# An antibody Fv against ClpS: interface design review

The target was ClpS from Alphaproteobacteria, an adapter protein that delivers substrates to the ATP-dependent Clp protease. The modelled binding site spanned helices and neighbouring loops, with a mixture of hydrophobic, polar and charged residues.

Target sequence: MLDDERDLTTETKVRTERPKLYKVILLNDDFTPREFVTKVLQAVFRMGESEALGVMMTAHRRGACVVAVFTREVAEEKAKTATELGRQAGFPLTFTTEREE

Starting Fv: VH: EVQLLESGGGLVQPGGSLRLSCAASGFTISSYDMSWVRQAPGKGLEWVSSILPKGSPTYYADSVKGRFTISRDNSKNTLYLQMNSLRAEDTAVYYCAREPELGAFSPRDQWVWGQGTTVTVSS VL: QAVLTQPASLSASPGASASLTCTLRSGILLDLVAFYWYQQKPGSPPQYLLRYYSDEYKQQGSGVPSRFSGSKDASANAGILLISGLQSEDEADYYCMIIYGNGWVFGGGTKLTVL

Here is the predicted structure of the unmutated complex.
Amino acid sequence: MLDDERDLTTETKVRTERPKLYKVILLNDDFTPREFVTKVLQAVFRMGESEALGVMMTAHRRGACVVAVFTREVAEEKAKTATELGRQAGFPLTFTTEREE
Amino acid sequence: EVQLLESGGGLVQPGGSLRLSCAASGFTISSYDMSWVRQAPGKGLEWVSSILPKGSPTYYADSVKGRFTISRDNSKNTLYLQMNSLRAEDTAVYYCAREPELGAFSPRDQWVWGQGTTVTVSS
Amino acid sequence: QAVLTQPASLSASPGASASLTCTLRSGILLDLVAFYWYQQKPGSPPQYLLRYYSDEYKQQGSGVPSRFSGSKDASANAGILLISGLQSEDEADYYCMIIYGNGWVFGGGTKLTVL
Repeated sequence: MLDDERDLTTETKVRTERPKLYKVILLNDDFTPREFVTKVLQAVFRMGESEALGVMMTAHRRGACVVAVFTREVAEEKAKTATELGRQAGFPLTFTTEREE
Repeated sequence: EVQLLESGGGLVQPGGSLRLSCAASGFTISSYDMSWVRQAPGKGLEWVSSILPKGSPTYYADSVKGRFTISRDNSKNTLYLQMNSLRAEDTAVYYCAREPELGAFSPRDQWVWGQGTTVTVSS
Repeated sequence: QAVLTQPASLSASPGASASLTCTLRSGILLDLVAFYWYQQKPGSPPQYLLRYYSDEYKQQGSGVPSRFSGSKDASANAGILLISGLQSEDEADYYCMIIYGNGWVFGGGTKLTVL
């Protein structure tokens, strides 16, 4: 029997007991300076300089890069914080979230 | 030529309501963040509210949160501010503004301000 | 503690330079902030002057003379508006602004008097 759309508290929802994890994803853009991206990655995600550079370069080459994985609330908070730092500096820096698997 | 024109200001008693409108011409608001900024007589500038292109999210200064509602009608190229439960401290000139696109640093992507509309809240 | 602090007034002579400061609250990192500057004359709406993040990432407002420029002072944790070659028409109120949190924050403004 498939999930019952009438009741979001069904056994199917209980079946997914393990915590839902969410990726934080850095999107590439053509305007945000590379050094700024690495500063944000270090400040918000506590990356070392080498790791931050690697993430930034991956986003540049592939259009996006997974930055980290957290619970939903933490992932959304960190993506929001990092994106707001971009706005604060005048750049269109964007971090999004996506459910892992 | 890019312009913003506010209307709907006036004299209102405390506790009353007003709806401000801002008509845009020379550009379409549909791709821009839009905001309201106010200036009380003899005072500085105070940001009031912002709204993103699709009509959400919306943001408010703490001083107006729960009383004011920003909205937009992209098909009419118009921004709105519904002001309820007005207080004497809401007396100000209200400016409509177009926020620049972030990261462009283009001469054409500048802040655009309207001329303002005056709201007076007094008994 | 205010997010942005500007001196209430400043006086300078014609032909001189004025350096208007906009000091960030402790804890806001200067390197992560762009400053926006506005001029306002009595009875008029504010006029955008410029924005400054760095020498590489800045924008002059349309029609704004090049004698207006932006910078940052790391030792003061502040944005700076420099007006060189002061003219009598530069007498006005000057506001700084940043994006902060979910919105925009203005400084209290500086009244510049040219004497």

Every structure and binding outcome here came from computation, not from experiment. Numbering runs sequentially along each chain and follows no antibody scheme. Binder residues are marked VH or VL, and unmarked residue numbers belong to ClpS. Each mutant was compared with the parent sequence, meaning the best design at that point.

In the starting model, VH E99 formed a salt bridge with R87, while VH L102, VH G103 and VH F105 covered the G90–P92 loop. VL L32 lay against F36 and K39, VL A34 against Q88 and A89, and VL I99 against R87 and Q88. VL Y53 touched F36, A89 and F91, and VL Y57 touched P33 and F91.

## CDR-L1 and the heavy-chain loops

Predicted affinity following VL L32->D was lower, and the parent sequence was kept. The leucine, in CDR-L1, had rested against F36 and K39, whereas the aspartate mutant could not be placed reliably on the target. A carboxylate might seem a natural partner for K39, but the loss of nonpolar surface beside F36 probably outweighed any attraction between the charges.

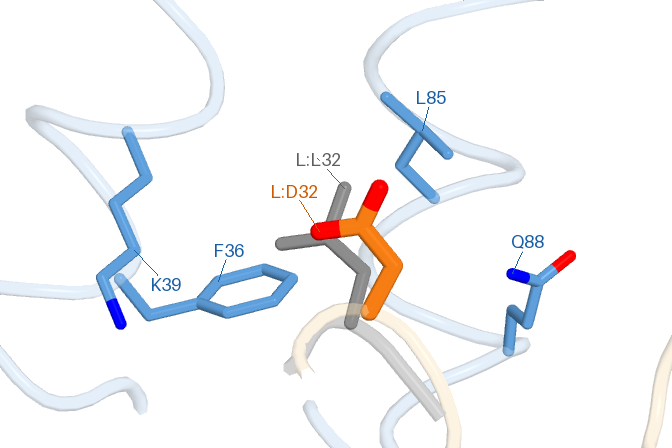
VL L32->D, overlaid on the parent's pose, with the old side chain in gray, the new one in orange, and target residues F36, K39, L85 and Q88 in blue. Dashes in these pictures mark polar contacts in a single prediction; only those that persist from model to model count as bonds in the text.

Introducing VH K54->R left the computed affinity about the same, and the substitution was not retained. Neither lysine nor arginine at this CDR-H2 position made a lasting contact with ClpS, so exchanging one positive side chain for another presumably had little to act on.

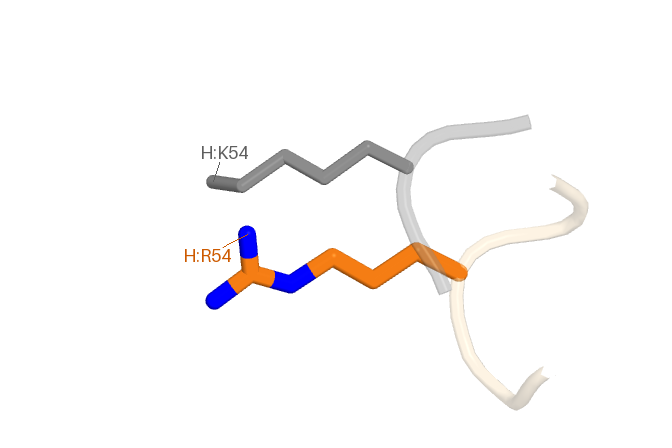
VH K54->R, with no target residue near enough to be drawn.

In the VH D33->Y mutant, predicted recognition of ClpS was far better, and this became the parent sequence. The CDR-H1 aspartate had only grazed R87, whereas tyrosine lay against it. An aromatic ring offers a broad surface to arginine's flat guanidinium group and aliphatic stem, which may explain the gain. Elsewhere, VL L32 gained a hydrogen bond from its backbone to Q88 and lost contact with K39.

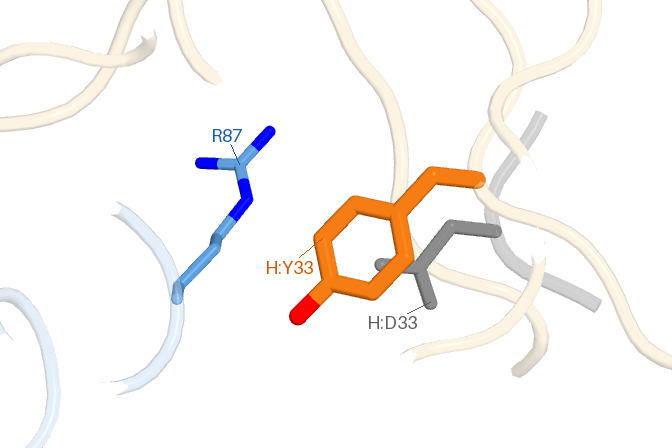
VH D33->Y beside target residue R87.

Modelled affinity after VL A34->F was far lower, so alanine stayed. This CDR-L1 residue had made a main-chain hydrogen bond with the backbone of Q88 and sat against A89. With phenylalanine, no dependable binding mode emerged. Two backbones that close leave little room, and the ring was probably too large to fit.

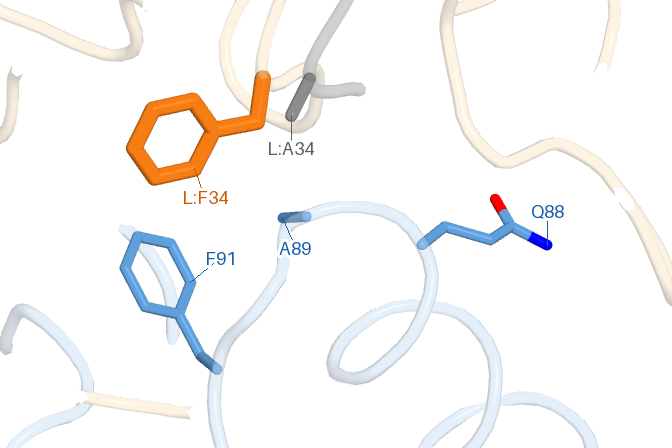
VL A34->F with target residues Q88, A89 and F91.

Introducing VH G103->E decreased the predicted affinity, and the mutant was set aside. The CDR-H3 glycine had been hydrogen bonded to G90, backbone to backbone, whereas glutamate touched P92 instead. VH L102 lost its contact with F91, although VH Y33 gained a hydrogen bond to R87. A long, charged side chain may have suited this nonpolar target loop poorly and disturbed the neighbouring leucine.

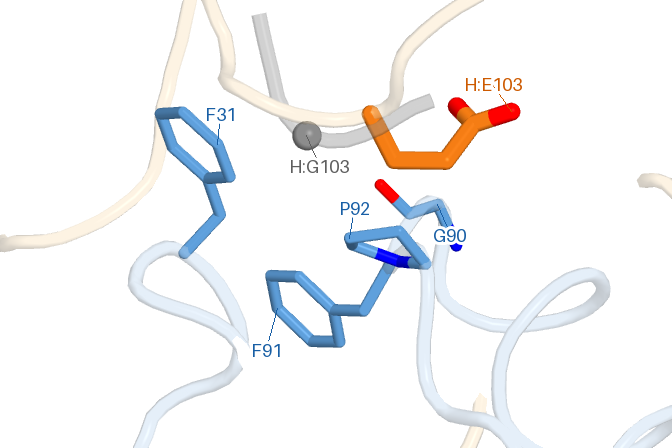
VH G103->E with target residues F31, G90, F91 and P92.

## CDR-L3 at R87 and Q88

In the VL Y100->H mutant, computed recognition was about equal to that of the parent sequence, which was kept. Tyrosine had made only glancing contact with Q88. Histidine formed a hydrogen bond to it, and VL L32 regained contact with K39. A hydrogen bond at an interface often just replaces one to water, which could be why this one brought no clear benefit.

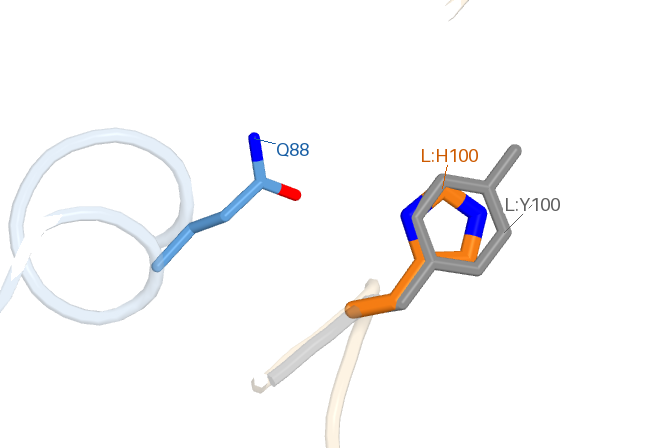
VL Y100->H beside target residue Q88.

Predicted affinity following VL I99->D was far lower, and isoleucine was retained. It had nestled against R87 and Q88, while the aspartate mutant gave no trustworthy model of the complex. Arginine and glutamine both have methylene groups that a hydrophobic side chain can cover. Aspartate probably lost that packing and was costly to strip of water, even near a positive charge.

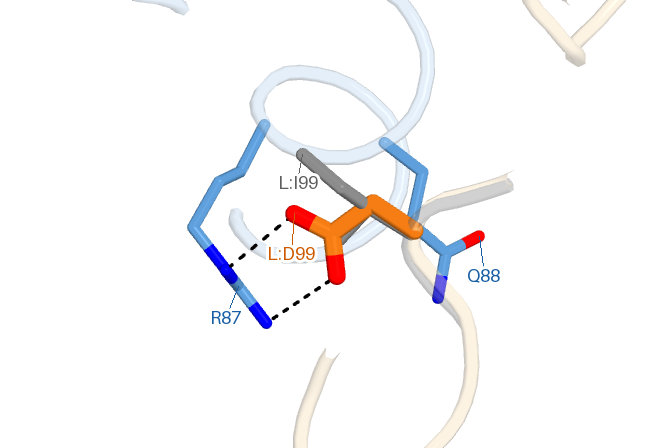
VL I99->D with target residues R87 and Q88.

## The heavy chain from R87 to F91

Introducing VH F105->W greatly increased the predicted affinity, and the substitution joined VH Y33 in the parent sequence. Phenylalanine at this CDR-H3 position had contacted F91. Tryptophan kept that contact, extended over G90 and formed a hydrogen bond to the G90 backbone. Indole combines a larger aromatic face with an NH donor, which likely suited the accessible main chain of a glycine.

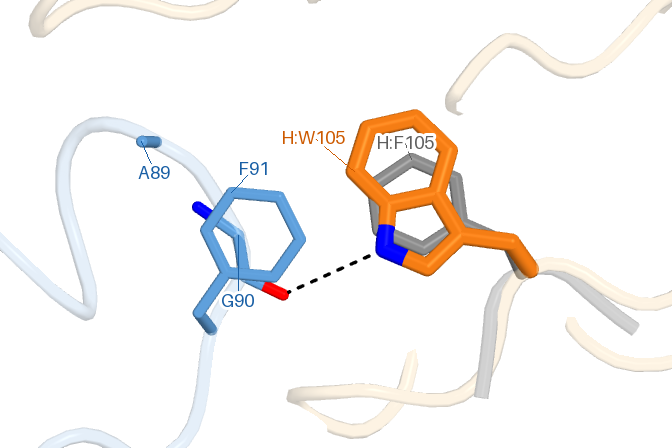
VH F105->W with target residues A89, G90 and F91.

In the reverse mutant VH Y33->D, modelled recognition was far poorer, so tyrosine stayed. Aspartate now formed a salt bridge with R87 in place of the ring's packing. However, the hydrogen bonds from VH W105 to G90 and from VL L32 to Q88 disappeared, while VL L32 returned to K39. Tyrosine had thus been favored in both directions. With VH E99 already supplying a countercharge, R87 apparently gained more from an aromatic neighbour than from another acid.

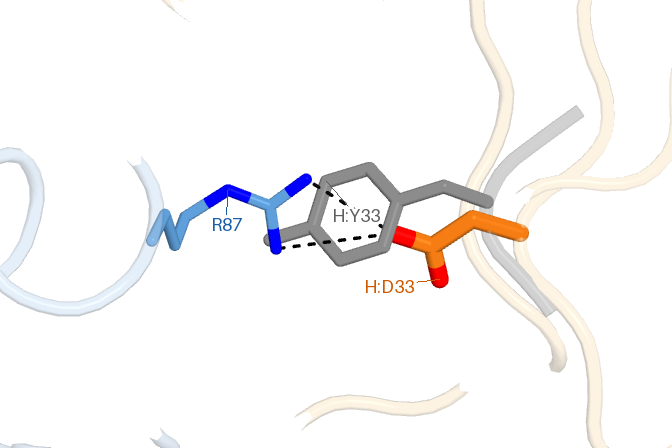
VH Y33->D beside target residue R87.

## CDR-L2 and CDR-H3 at the target loops

Computed affinity after VL Y57->V was far lower, and the parent sequence stood. The CDR-L2 tyrosine had spanned P33 and F91, but valine reached only F91. VH W105 no longer lay against G90, and Q88 lost both its hydrogen bond with VL L32 and its contact with VL V33, although VL L32 picked up K39. The short side chain probably could not bridge the two target loops, allowing the Fv to shift.

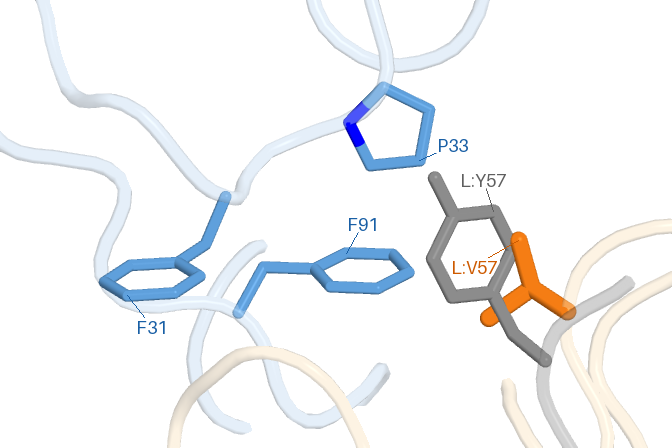
VL Y57->V with target residues F31, P33 and F91.

Introducing VH L102->F sharply decreased the predicted affinity, and leucine was kept. From CDR-H3 it had fitted among R87, G90, F91 and P92, whereas phenylalanine held only R87 and G90. The packing of VH W105 against G90 was also lost, as was a hydrogen bond from the VL N102 backbone to R87. Both residues are hydrophobic, so shape was the likely cause, with a rigid ring unable to sit where the branched side chain had.

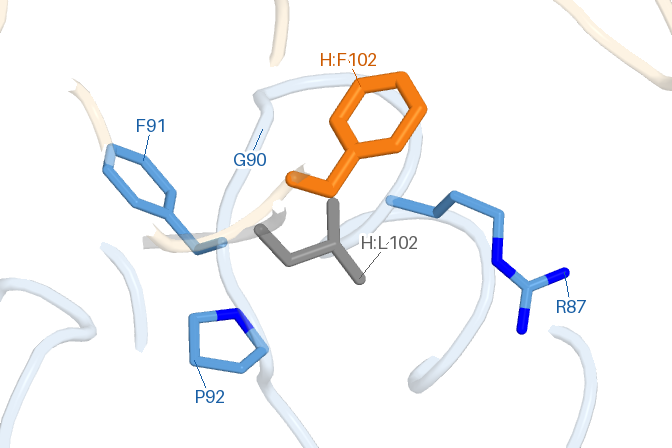
VH L102->F with target residues R87, G90, F91 and P92.

In the VL Y57->A mutant, predicted recognition was far poorer than in the parent sequence, which was unchanged. Like valine, alanine kept F91 and lost P33. VL Y53 came into contact with P33, and VL L32 with K39, but CDR-L1 let go of Q88 at VL L32, VL V33 and VL A34. Shortening this side chain again seemed to unsettle the interface well beyond its own contacts.

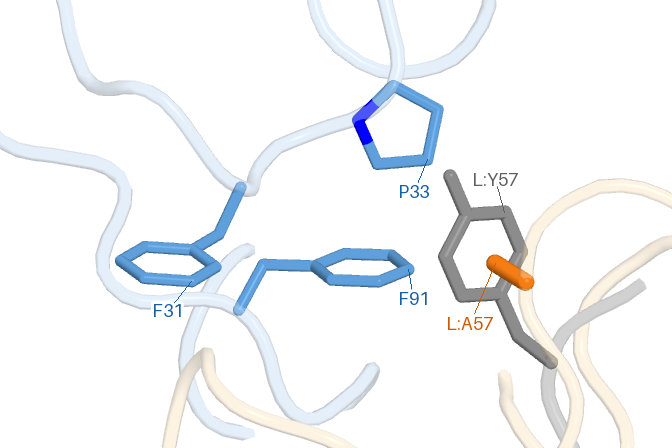
VL Y57->A with target residues F31, P33 and F91.

Modelled affinity following VL Y57->W was lower, though the drop was smaller than with valine or alanine, and tyrosine remained. Tryptophan kept P33 and F91 and added F31. VL Y53 gained P33 and E35, and VL L32 gained K39. Yet the contacts of VH W105 with G90, and of VL L32 and VL V33 with Q88, suffered the same losses as with valine. A large ring apparently replaced tyrosine in part, without seating the rest of the Fv in the same way.

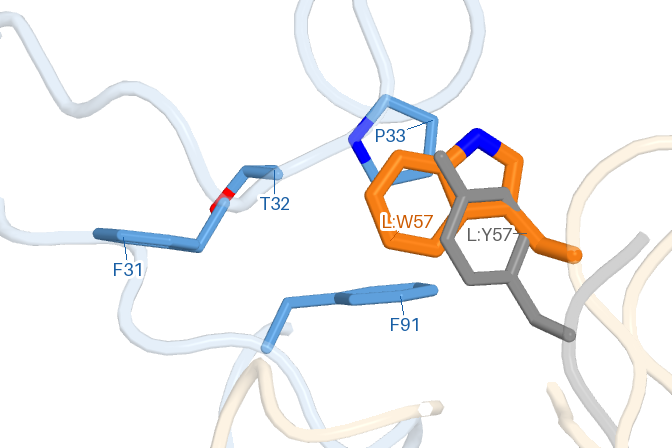
VL Y57->W with target residues F31, T32, P33 and F91.

## The light chain along the target helices

Introducing VL L32->F increased the predicted affinity, and it was carried forward with VH Y33 and VH W105. In the parent sequence, leucine had touched F36 and L85, with its backbone hydrogen bonded to Q88. Phenylalanine preserved these interactions and also reached K39, V40 and A43. Q88 gained a hydrogen bond with the VL G101 backbone and lost contact with VL V33. The ring probably covered this largely hydrophobic surface more fully, a reading consistent with the poorer result for aspartate.

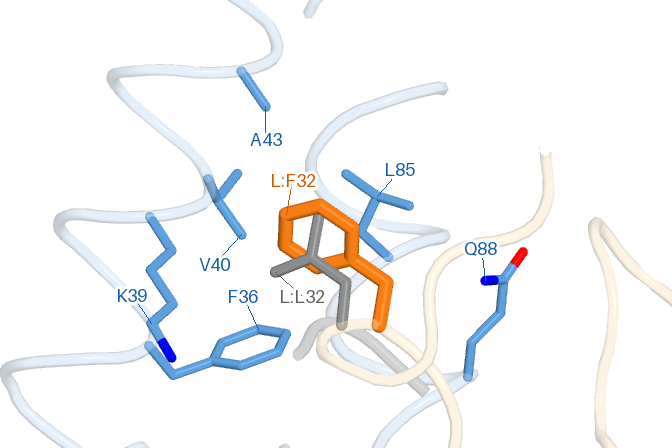
VL L32->F with target residues F36, K39, V40, A43, L85 and Q88.

In the VL W104->L mutant, computed recognition roughly matched that of the parent sequence, and the substitution was not adopted. Both side chains at this CDR-L3 position only brushed R87, which suggested that the indole contributed little directly. A new hydrogen bond between VL N102 and K80 made no evident difference.

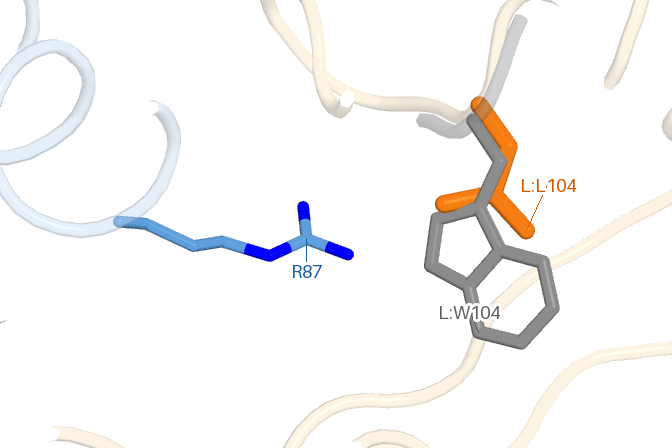
VL W104->L beside target residue R87.

Predicted affinity after VL I99->Q was lower, so isoleucine stayed. Glutamine still lay against R87 and Q88, but the hydrogen bond from VL G101 to Q88 was lost as VL V33 regained contact there. Taken with the larger penalty for aspartate, this suggested a preference for a nonpolar side chain, with a neutral amide tolerated better than an acid.

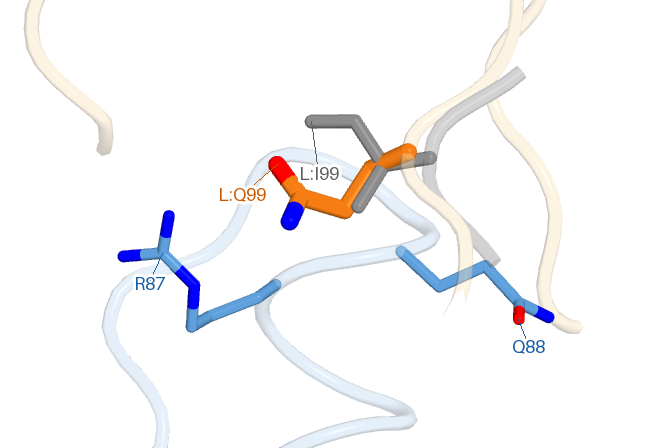
VL I99->Q with target residues R87 and Q88.

## Backbone contacts in CDR-L3 and CDR-H3

Introducing VL G101->P left the modelled affinity essentially unchanged, and glycine was kept. Proline preserved the backbone hydrogen bond to Q88, presumably through its carbonyl, since it has no backbone NH to donate. VL F32 lost its own hydrogen bond to Q88 without an apparent net cost.

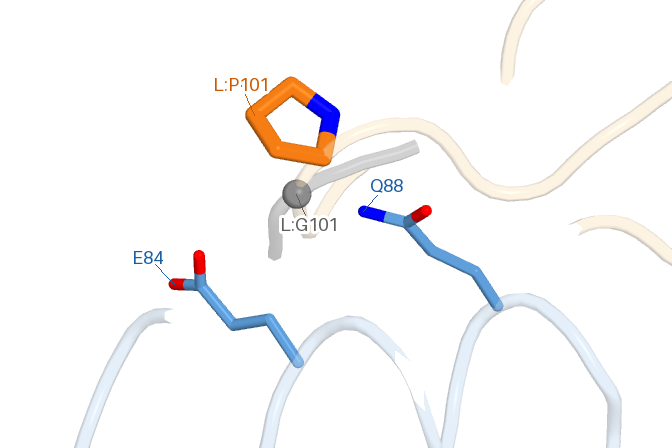
VL G101->P with target residues E84 and Q88.

In the VH G103->S mutant, predicted recognition was about equal to that of the parent sequence, which was retained. Serine gave up the backbone hydrogen bond with G90 and touched F31 instead. Glutamate had lost the same bond and fared worse, so its size or charge was a likelier cause of that penalty than the missing bond alone.

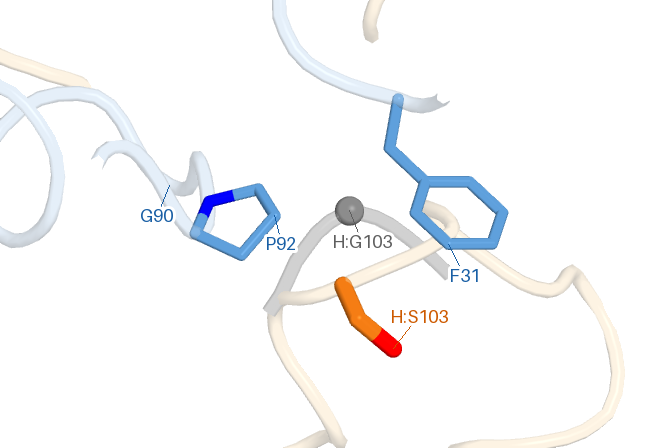
VH G103->S with target residues F31, G90 and P92.

## The whole interface

The best design carried VH D33->Y / VH F105->W / VL L32->F. It was predicted to bind far better than the starting Fv, and its interface was modelled with confidence.

Final Fv: VH: EVQLLESGGGLVQPGGSLRLSCAASGFTISSYYMSWVRQAPGKGLEWVSSILPKGSPTYYADSVKGRFTISRDNSKNTLYLQMNSLRAEDTAVYYCAREPELGAWSPRDQWVWGQGTTVTVSS VL: QAVLTQPASLSASPGASASLTCTLRSGILLDFVAFYWYQQKPGSPPQYLLRYYSDEYKQQGSGVPSRFSGSKDASANAGILLISGLQSEDEADYYCMIIYGNGWVFGGGTKLTVL

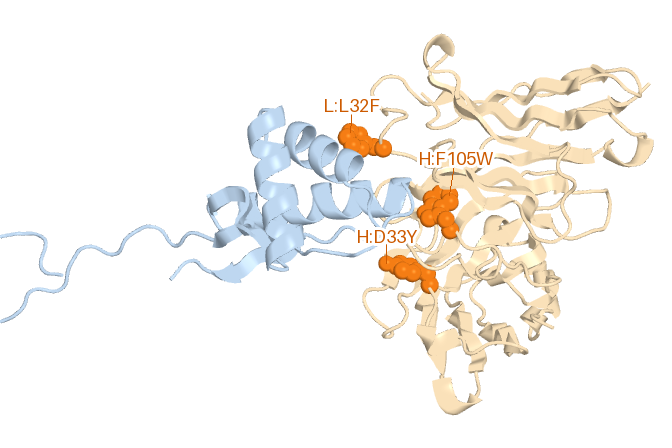
The final complex, with ClpS in pale blue, the Fv in pale orange, and the side chains that differ from the start as orange spheres.

The predictions favored aromatic side chains at specific places: tyrosine at VH 33 against R87, tryptophan at VH 105 over G90 and F91, and phenylalanine at VL 32 on the surface formed by F36, V40, A43 and L85. They also favored keeping tyrosine at VL 57 to span P33 and F91, branched hydrophobic residues at VH 102 and VL 99, and small residues at VL 34 and VH 103. The final model included packing by VL Y53 and salt bridges from VH E99 to R87 and from VL D31 to K39, but no mutant tested those positions.

The predictions argued against acids at VL 32, VL 99, VH 33 and VH 103, even where K39 or R87 lay close by. They also argued against phenylalanine at VL 34 or VH 102, and against either shrinking or enlarging VL Y57. VH 54, VL 100, VL 101 and VL 104 each tolerated the one substitution tried. Overall, the models favored closely fitting nonpolar and aromatic surfaces, and an added hydrogen bond or salt bridge did not by itself signal a better design.